# A nanobody interface on the quinol monooxygenase YgiN

The binder covers a largely helical surface of YgiN, a quinol monooxygenase from Actinomycetes, together with the strands beside it. All structures and binding effects described here are computed, not measured, and may be mistaken.

Target sequence: MYSLYGFVTPAPGMRSELREVLLSLVAPSRAEPGNVEYHLHEEDDGRFFLYEVWRGDADFAAHMETPHMTGFARRAGDLIAGAPEAYHGRMISPPVSVRAPV

The starting design is a 126-residue nanobody: QVQLVESGGGLVQPGGSLRLSCAASGSTSGFYRMGWYRQAPGKQRELVAHIYLLGPPIYADSVKGRFTISRDNAKNTVYLQMNSLKPEDTAVYYCNERPPEYDSSSGSTVLGDDSWGQGTQVTVSS

Co-folded model of the target and the binder:
């Protein structure tokens, strides 16, 4: 599995609009066949980050070419200050076993 | 206007290493997908590696384990670290960028047309 944390800082005055745009990515991204996890976070100072898990690198590459991601990218220059950061890696801990229903 | 400036090519012996750089400017999209292609004499231009704004890298099979693509988003610069070079890696290496564009006929955003640098020669010869 391929995992990443992606961080973006809103441009001045753009925190609410960036939040709405990032939220709009959640459902379409989770609907992609390669997506395992997709979780948006807002930090207290207004920076956002996504925690994502994909089946593999090719599945994340396909994600980056979807209309919802390329649509976001077209707006990113107006919404985001500075350069986005990402940290990514291969999941080396075993996945959580399927739990019995409670 | 997007501008892509490659550097770091040269002559190197088999088994040697080179690091290519591509500095990009002039895009409002933050250079969503950047990459390296190469063209040997008499051959078609072929993908070497590409990387999205937030990774991951994708490599051609012929370079996996030997080449590493990386990017510095603060500098809008992409790098290609080439290790264990072979004579068959001899080519002109081109930096490439594809911006997202709205396609009104489909009503969707797609990756647009490629932008290319001028290329940098890599020669692997004893």
């Amino acid at each position: 599995m391929y995992s990443l944390y992606g961080f973006v800082t809103p441009a001045p005055g753009m925190r609410s609009e960036l939040r709405e745009v990032l939220l709009s990515l959640v459902a379409p991204s989770r609907a992609e066949p390669g997506n395992v996890e997709y979780h948006l976070h807002e930090e207290d100072d207004g920076r956002f980050f996504l925690y994502e898990v994909w089946r593999g690198d090719a599945d994340f590459a396909a994600h980056m070419e979807t209309p919802h991601m390329t649509g976001f990218a077209r707006r990113a220059g107006d919404l985001i200050a500075g350069a986005p950061e990402a940290y990514h890696g291969r999941m080396i801990s075993p996945p959580v076993s399927v739990r019995a229903p409670v | 206007q997007v501008q892509l400036v490659e550097s770091g090519g040269g002559l190197v012996q088999p088994g040697g290493s080179l690091r290519l750089s591509c500095a990009a400017s002039g895009s409002t999209s933050g250079f969503y997908r950047m990459g390296w292609y190469r063209q040997a004499p008499g051959k078609q231009r072929e993908l070497v590696a590409h990387i999205y704004l937030l990774g991951p890298p994708i490599y051609a099979d012929s370079v996996k384990g030997r080449f590493t693509i990386s990017r510095d988003n603060a500098k809008n610069t992409v790098y290609l670290q080439m290790n264990s070079l072979k004579p068959e890696d001899t080519a002109v290496y081109y930096c490439n960028e594809r911006p997202p564009e709205y396609d009104s006929s489909s009503g969707s955003t797609v990756l647009g047309d490629d932008s290319w640098g001028q290329g940098t020669q890599v020669t692997v010869s004893s």

Numbering runs sequentially along each chain and follows no antibody scheme. Every change is made in the binder, on the best design so far.

## CDR3 and CDR1 along the helical face

Round 1 combines T109W and D114G in CDR3. Benchmarked against the starting design, the variant ranks higher for predicted binding. Trp109 keeps threonine's backbone hydrogen bond and contact with the target's Thr70, and exchanges Gly71 for Arg74, while the binder's Pro100 loses Thr70. Position 114 has no steady contact before or after. A broad indole suits an arginine side chain and may explain the gain, but neither change is tested alone. Both are carried forward.

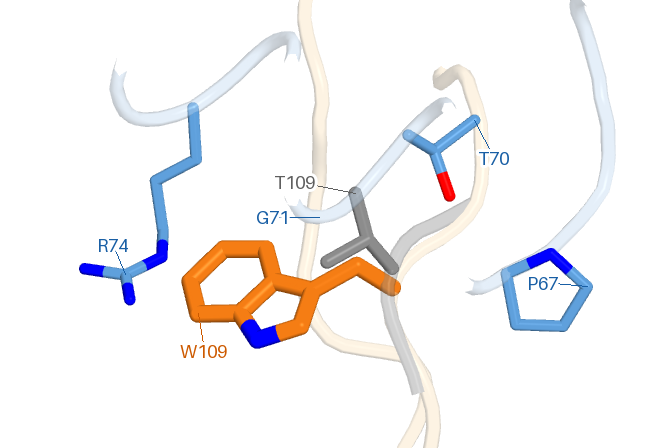
T109W beside Pro67, Thr70, Gly71 and Arg74, with the old side chain in gray, the new one in orange and target residues in blue. Throughout, dashed lines are the polar contacts of just the one model drawn; a bond that most other predictions lack is treated as absent in the text.

Round 2 pairs S29Y in CDR1 with L111I in CDR3. With these changes, predicted affinity falls. Ser29 only grazes the target, whereas Tyr29 lies against its Arg74 and hydrogen-bonds to it. Ile111 retains leucine's contacts with the target's Glu65 and Thr70. Elsewhere, the binder's Pro56 trades His88 for Asp57, its Ile58 gains Ala61, and its Asn73 loses Pro84. These contacts do not clearly explain the decline, and neither change is kept.

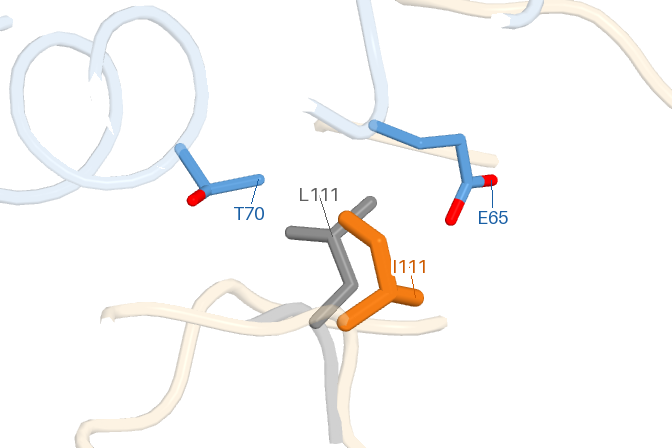
L111I beside the target's Glu65 and Thr70.

Round 3 tests L111A. Modelled with the target, the variant appears to be a far weaker binder. Leu111 rests against the target's Glu65 and Thr70, but with alanine the complex has no reliable arrangement. A methyl group is probably too short to cover that surface, and leucine stays.

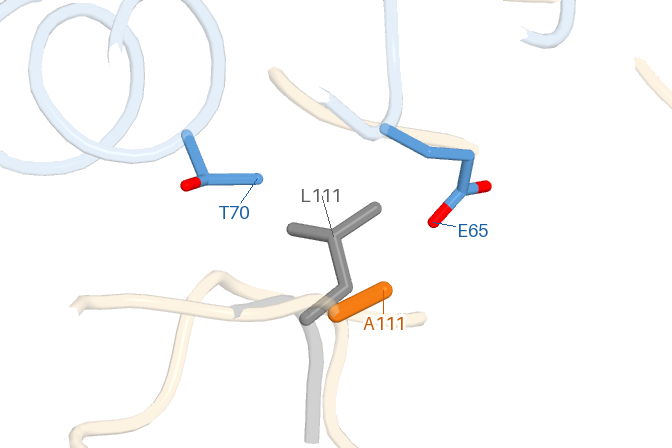
L111A with the target's Glu65 and Thr70.

Round 4 makes S29L and Y32R in CDR1. The binder bearing them is predicted to stick far worse than the best design so far. Tyr32 lies against the target's Met64 and Ala73 and hydrogen-bonds to the Met64 backbone, while Ser29 is peripheral. The variant cannot be placed with confidence. Replacing a ring with a charged chain on this nonpolar patch is a plausible cause, though Leu29 may contribute. Both changes are dropped.

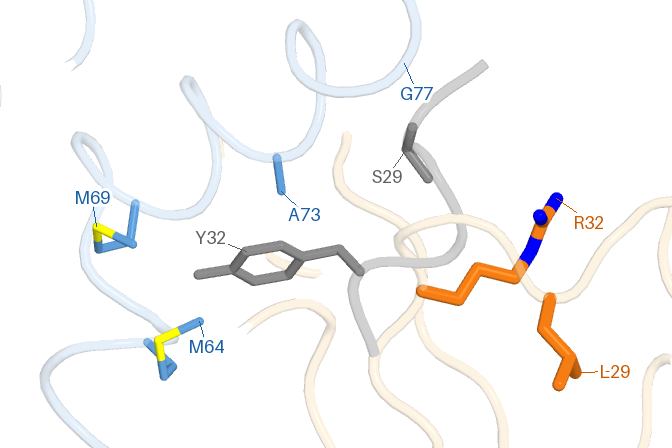
Y32R and S29L near the target's Met64, Met69, Ala73 and Gly77.

## CDR1 and CDR2 around the target's Met64 and Glu65

Round 5 introduces R33K in CDR1 and G55K in CDR2. The predicted affinity, set against the best design so far, comes out far behind. Arg33 forms a salt bridge with the target's Glu65, and Gly55 sits just within reach of its Tyr2, Phe60 and Ala86. The variant's position is uncertain. Lysine may reproduce arginine's bridge poorly at 33 or crowd the loop at 55, and neither change is retained.

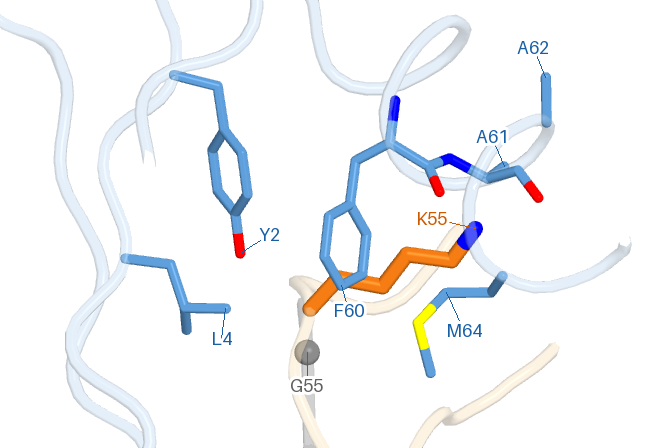
G55K, laid onto the earlier design's pose, near the target's Tyr2, Leu4, Phe60, Ala61 and Met64.

Round 6 tests Y32L alone. Benchmarked against the best design so far, it ranks far lower for predicted binding, and no dependable complex emerges. Leucine is nonpolar but lacks both the flat ring and the hydroxyl that tyrosine offers the target's Met64 and Ala73. Together with round 4, this suggests that the site needs more than hydrophobic bulk. Tyr32 stays.

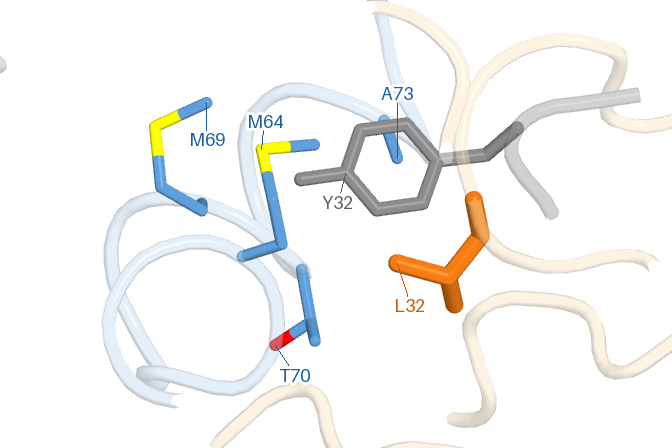
Y32L among the target's Met64, Met69, Thr70 and Ala73.

Round 7 makes T28S in CDR1. With this change, predicted affinity stays about where it was. The backbone hydrogen bond between Thr28 and the target's Gly77 gives way to a glancing contact. That bond seems to contribute little, and with no gain the change is not adopted.

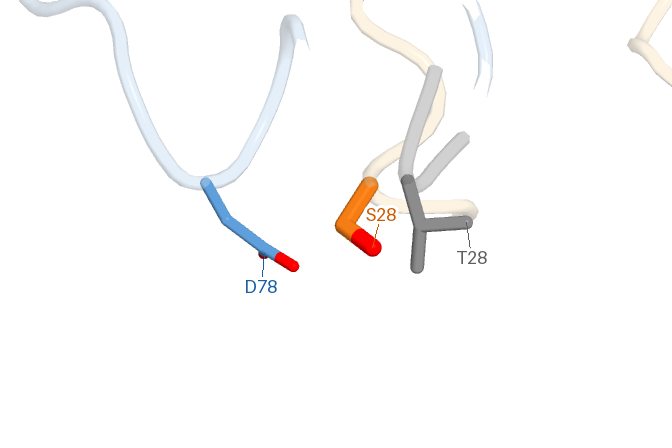
T28S near the target's Asp78.

Round 8 tests Y52W in CDR2. Modelled in the complex, the variant is seemingly a weaker binder. Tyr52 touches the target's Ala61, Met64 and Glu65 and hydrogen-bonds to Glu65. Tryptophan exchanges Ala61 for Phe60 and loses that bond. The binder's Arg33 also loses its salt bridge, although its Ile58 gains Asp57. The larger ring probably disturbs the polar network around Glu65, so tyrosine remains.

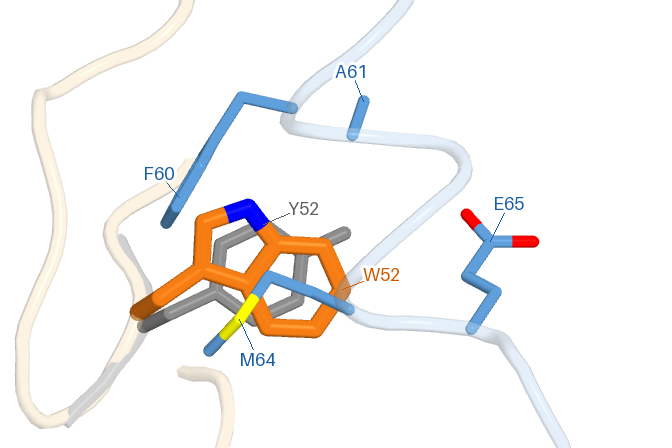
Y52W beside the target's Phe60, Ala61, Met64 and Glu65.

Round 9 combines Y52L and P56V in CDR2. The binder bearing them is expected to hold the target far less well, and its placement is unresolved. Leucine cannot supply the hydrogen bond to the target's Glu65. Valine removes the rigid proline ring that lies against its Tyr2, Phe60 and His88. Either loss could be responsible, and both changes are discarded.

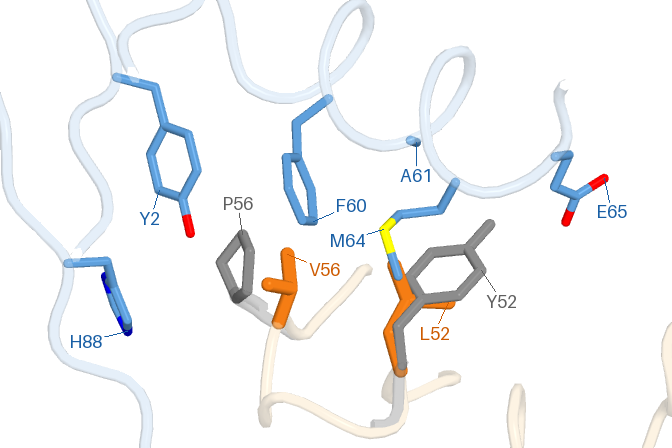
Y52L and P56V, laid onto the earlier design's pose, near the target's Tyr2, Phe60, Ala61, Met64, Glu65 and His88.

## The CDR1 rim and the CDR3 loop

Round 10 tests T28E. The computed affinity, set against the best design so far, comes out about even. Like serine, glutamate loses the backbone bond and only brushes the target's Gly77, while the binder's Ile58 picks up Asp57. The side chain at 28 probably faces solvent, where a charge is easily tolerated. Threonine is kept.

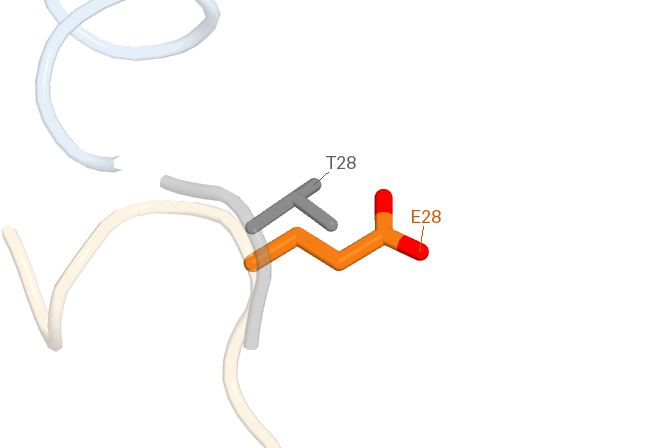
T28E, with no target residue close enough to be drawn.

Round 11 makes L111N. Benchmarked against the best design so far, the variant ranks far lower for predicted binding and yields no trustworthy binding geometry. Asparagine is close to leucine in size, but puts a polar amide where leucine meets the target's Glu65 and Thr70. With the alanine result, this suggests that both reach and nonpolar character matter. Leucine stays.

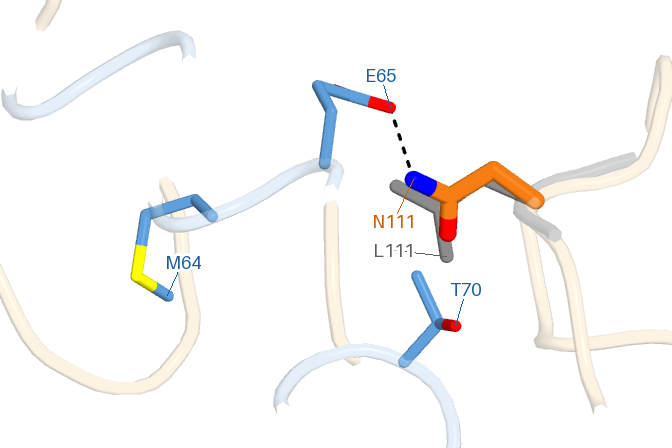
L111N near the target's Met64, Glu65 and Thr70.

## CDR2 and CDR3 between the strands and the Arg74 helix

Round 12 tests G55I in CDR2. With this change, predicted affinity falls sharply. Glycine barely reaches the target, yet isoleucine leaves the binder without a settled position. The loop may need glycine's backbone freedom, or there may be little room beside the target's Phe60. Either would also fit the lysine result. The change is dropped.

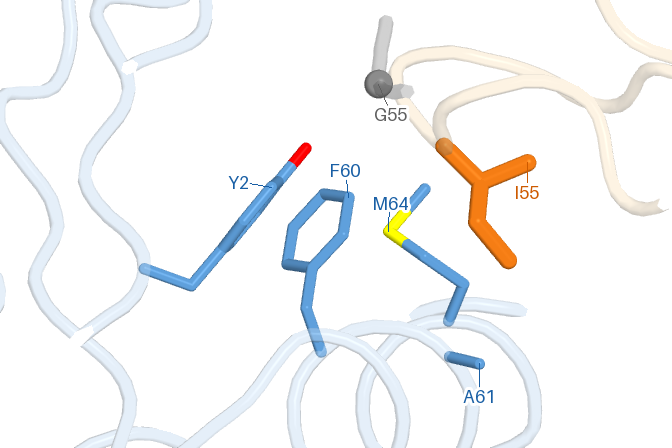
G55I near the target's Tyr2, Phe60, Ala61 and Met64.

Round 13 makes P100L in CDR3. Modelled with the target, the variant appears to be a stronger binder. Proline touches the target's Ala73 and Arg74, whereas leucine touches Thr70 and Arg74, and the binder shifts. Its Tyr32 gains Thr70, its Leu53 loses Pro84, and its Leu54 moves from Glu85 and Ala86 to Phe72 and Ala73. The more flexible nonpolar residue may let the binder settle better against the helix. P100L is carried forward.

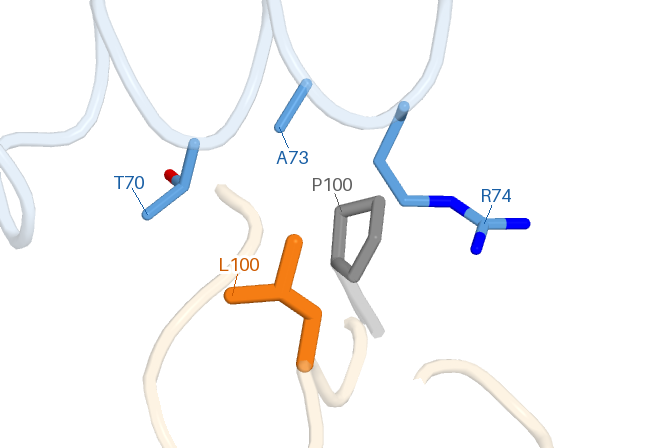
P100L beside the target's Thr70, Ala73 and Arg74.

Round 14 pairs S29T with G55Y. The binder bearing them is predicted to stick far worse than the best design so far. Position 29 loses a faint contact with the target's Arg74. Tyr55 reaches its Phe60, Met64 and Met69, where glycine now has no steady contact. However, the binder's Tyr52 loses Ala61, and its Pro56 and Pro57 lose their contact and backbone hydrogen bond, respectively, with Tyr2. Bulk at 55 probably displaces the loop, though S29T is not separated out. Neither change is kept.

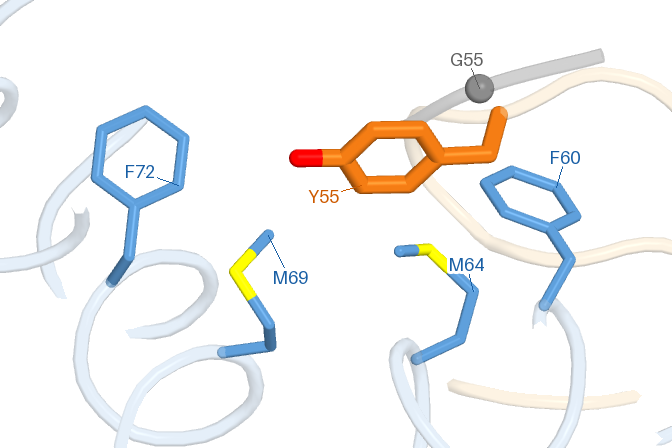
G55Y among the target's Phe60, Met64, Met69 and Phe72.

Round 15 tests I58F in CDR2. The predicted affinity, set against the best design so far, comes out behind. Isoleucine fits against the target's Asp57, Phe60 and Ala61, but phenylalanine keeps only Asp57. The binder's Pro57 also loses its backbone bond to Tyr2. The rigid ring seems a poorer fit than the compact branched chain, which is retained.

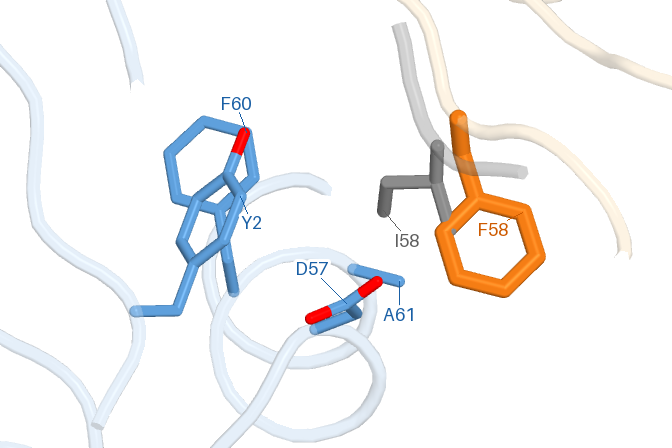
I58F near the target's Tyr2, Asp57, Phe60 and Ala61.

Round 16 makes L54F in CDR2. Benchmarked against the best design so far, the variant ranks higher for predicted binding. Phenylalanine keeps leucine's contacts with the target's Phe72, Ala73 and Pro84 and exchanges Ala76 for Met64, while the binder's Pro57 loses His88. The ring plausibly fills this hydrophobic hollow more completely, with methionine and aromatic neighbours that suit it. L54F is carried forward.

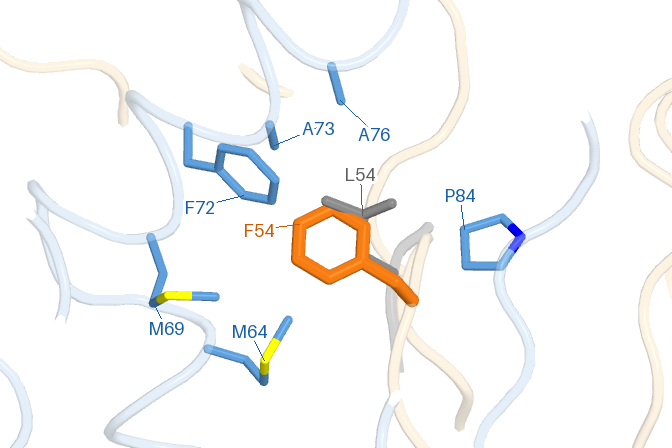
L54F among the target's Met64, Met69, Phe72, Ala73, Ala76 and Pro84.

## CDR3 from the target's Pro67 to Arg74

Round 17 tests S108D. With this change, predicted affinity is essentially unchanged. Aspartate touches the target's Pro67 just as serine does, and its charge finds no partner. The site appears exposed enough to accept either residue, and serine stays.

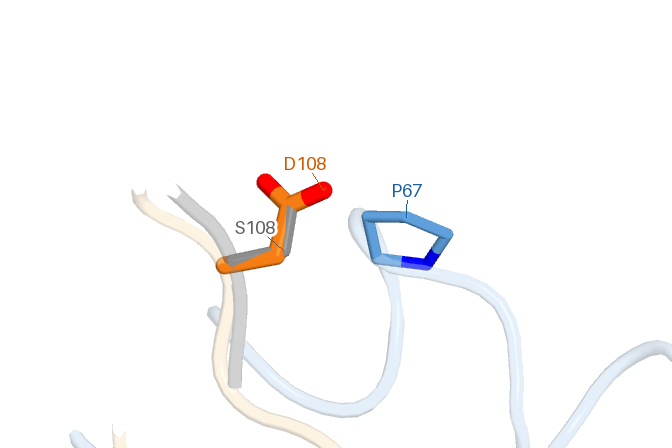
S108D beside the target's Pro67.

Round 18 combines L100P and W109T, restoring the starting residues at both positions. Modelled in the complex, the variant is seemingly a far weaker binder. Pro100 and Thr109 still touch the target's Thr70 and Arg74, and add Ala73 and Gly71, respectively. The binder's Leu53 regains Pro84 and its Leu111 regains Thr70, but its Tyr32 loses Thr70 and its Phe54 loses Phe72 and Ala73. The larger CDR3 residues may therefore help seat Phe54 in its hollow, although their separate shares are unresolved. Leu100 and Trp109 are kept.

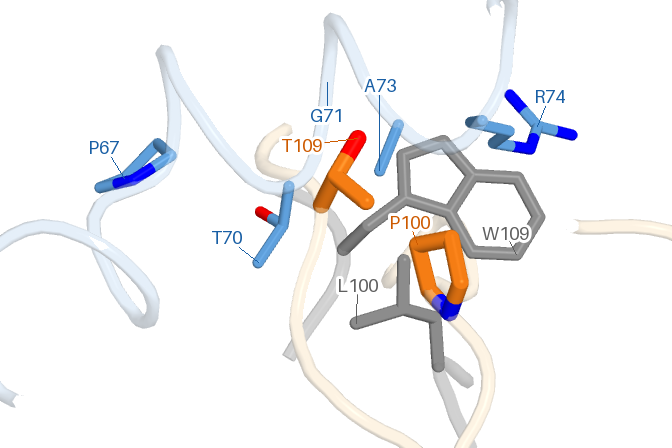
W109T and L100P with the target's Pro67, Thr70, Gly71, Ala73 and Arg74.

## The complete interface

The best design overall comes from round 16 and carries L54F, P100L, T109W and D114G. It is predicted to bind far better than the starting design, and its interface is modelled with confidence.

Final sequence: QVQLVESGGGLVQPGGSLRLSCAASGSTSGFYRMGWYRQAPGKQRELVAHIYLFGPPIYADSVKGRFTISRDNAKNTVYLQMNSLKPEDTAVYYCNERPLEYDSSSGSWVLGDGSWGQGTQVTVSS

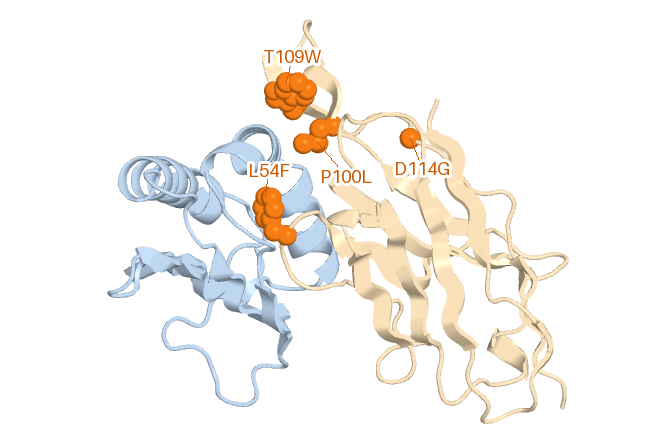
The whole final complex, with the target in pale blue, the binder in pale orange and side chains that differ from the start as orange spheres.

The predictions favor a binder that covers the target's Met64, Thr70, Phe72, Ala73 and Arg74 with well-fitted aromatic and nonpolar side chains. On the binder, that means phenylalanine at 54, leucine at 100 and tyrosine at 32, which also hydrogen-bonds to the Met64 backbone. Tryptophan at 109 belongs to this arrangement, though its effect is never isolated. The target's Glu65 is best served by a hydrogen bond from Tyr52, a salt bridge from Arg33 and nonpolar cover from Leu111. Toward the target's Tyr2 and Phe60, the models favor a compact CDR2 with Gly55, Pro56 and Ile58.

The changes to avoid, on these predictions, are bulky side chains at binder position 55, tryptophan at 52, phenylalanine at 58, loss of the tyrosine at 32, and small or polar residues at 111. Positions 28 and 108 tolerate the polar changes tried without benefit. Added contacts alone are a poor guide, because variants that gain them while unseating their neighbours are predicted to bind less well.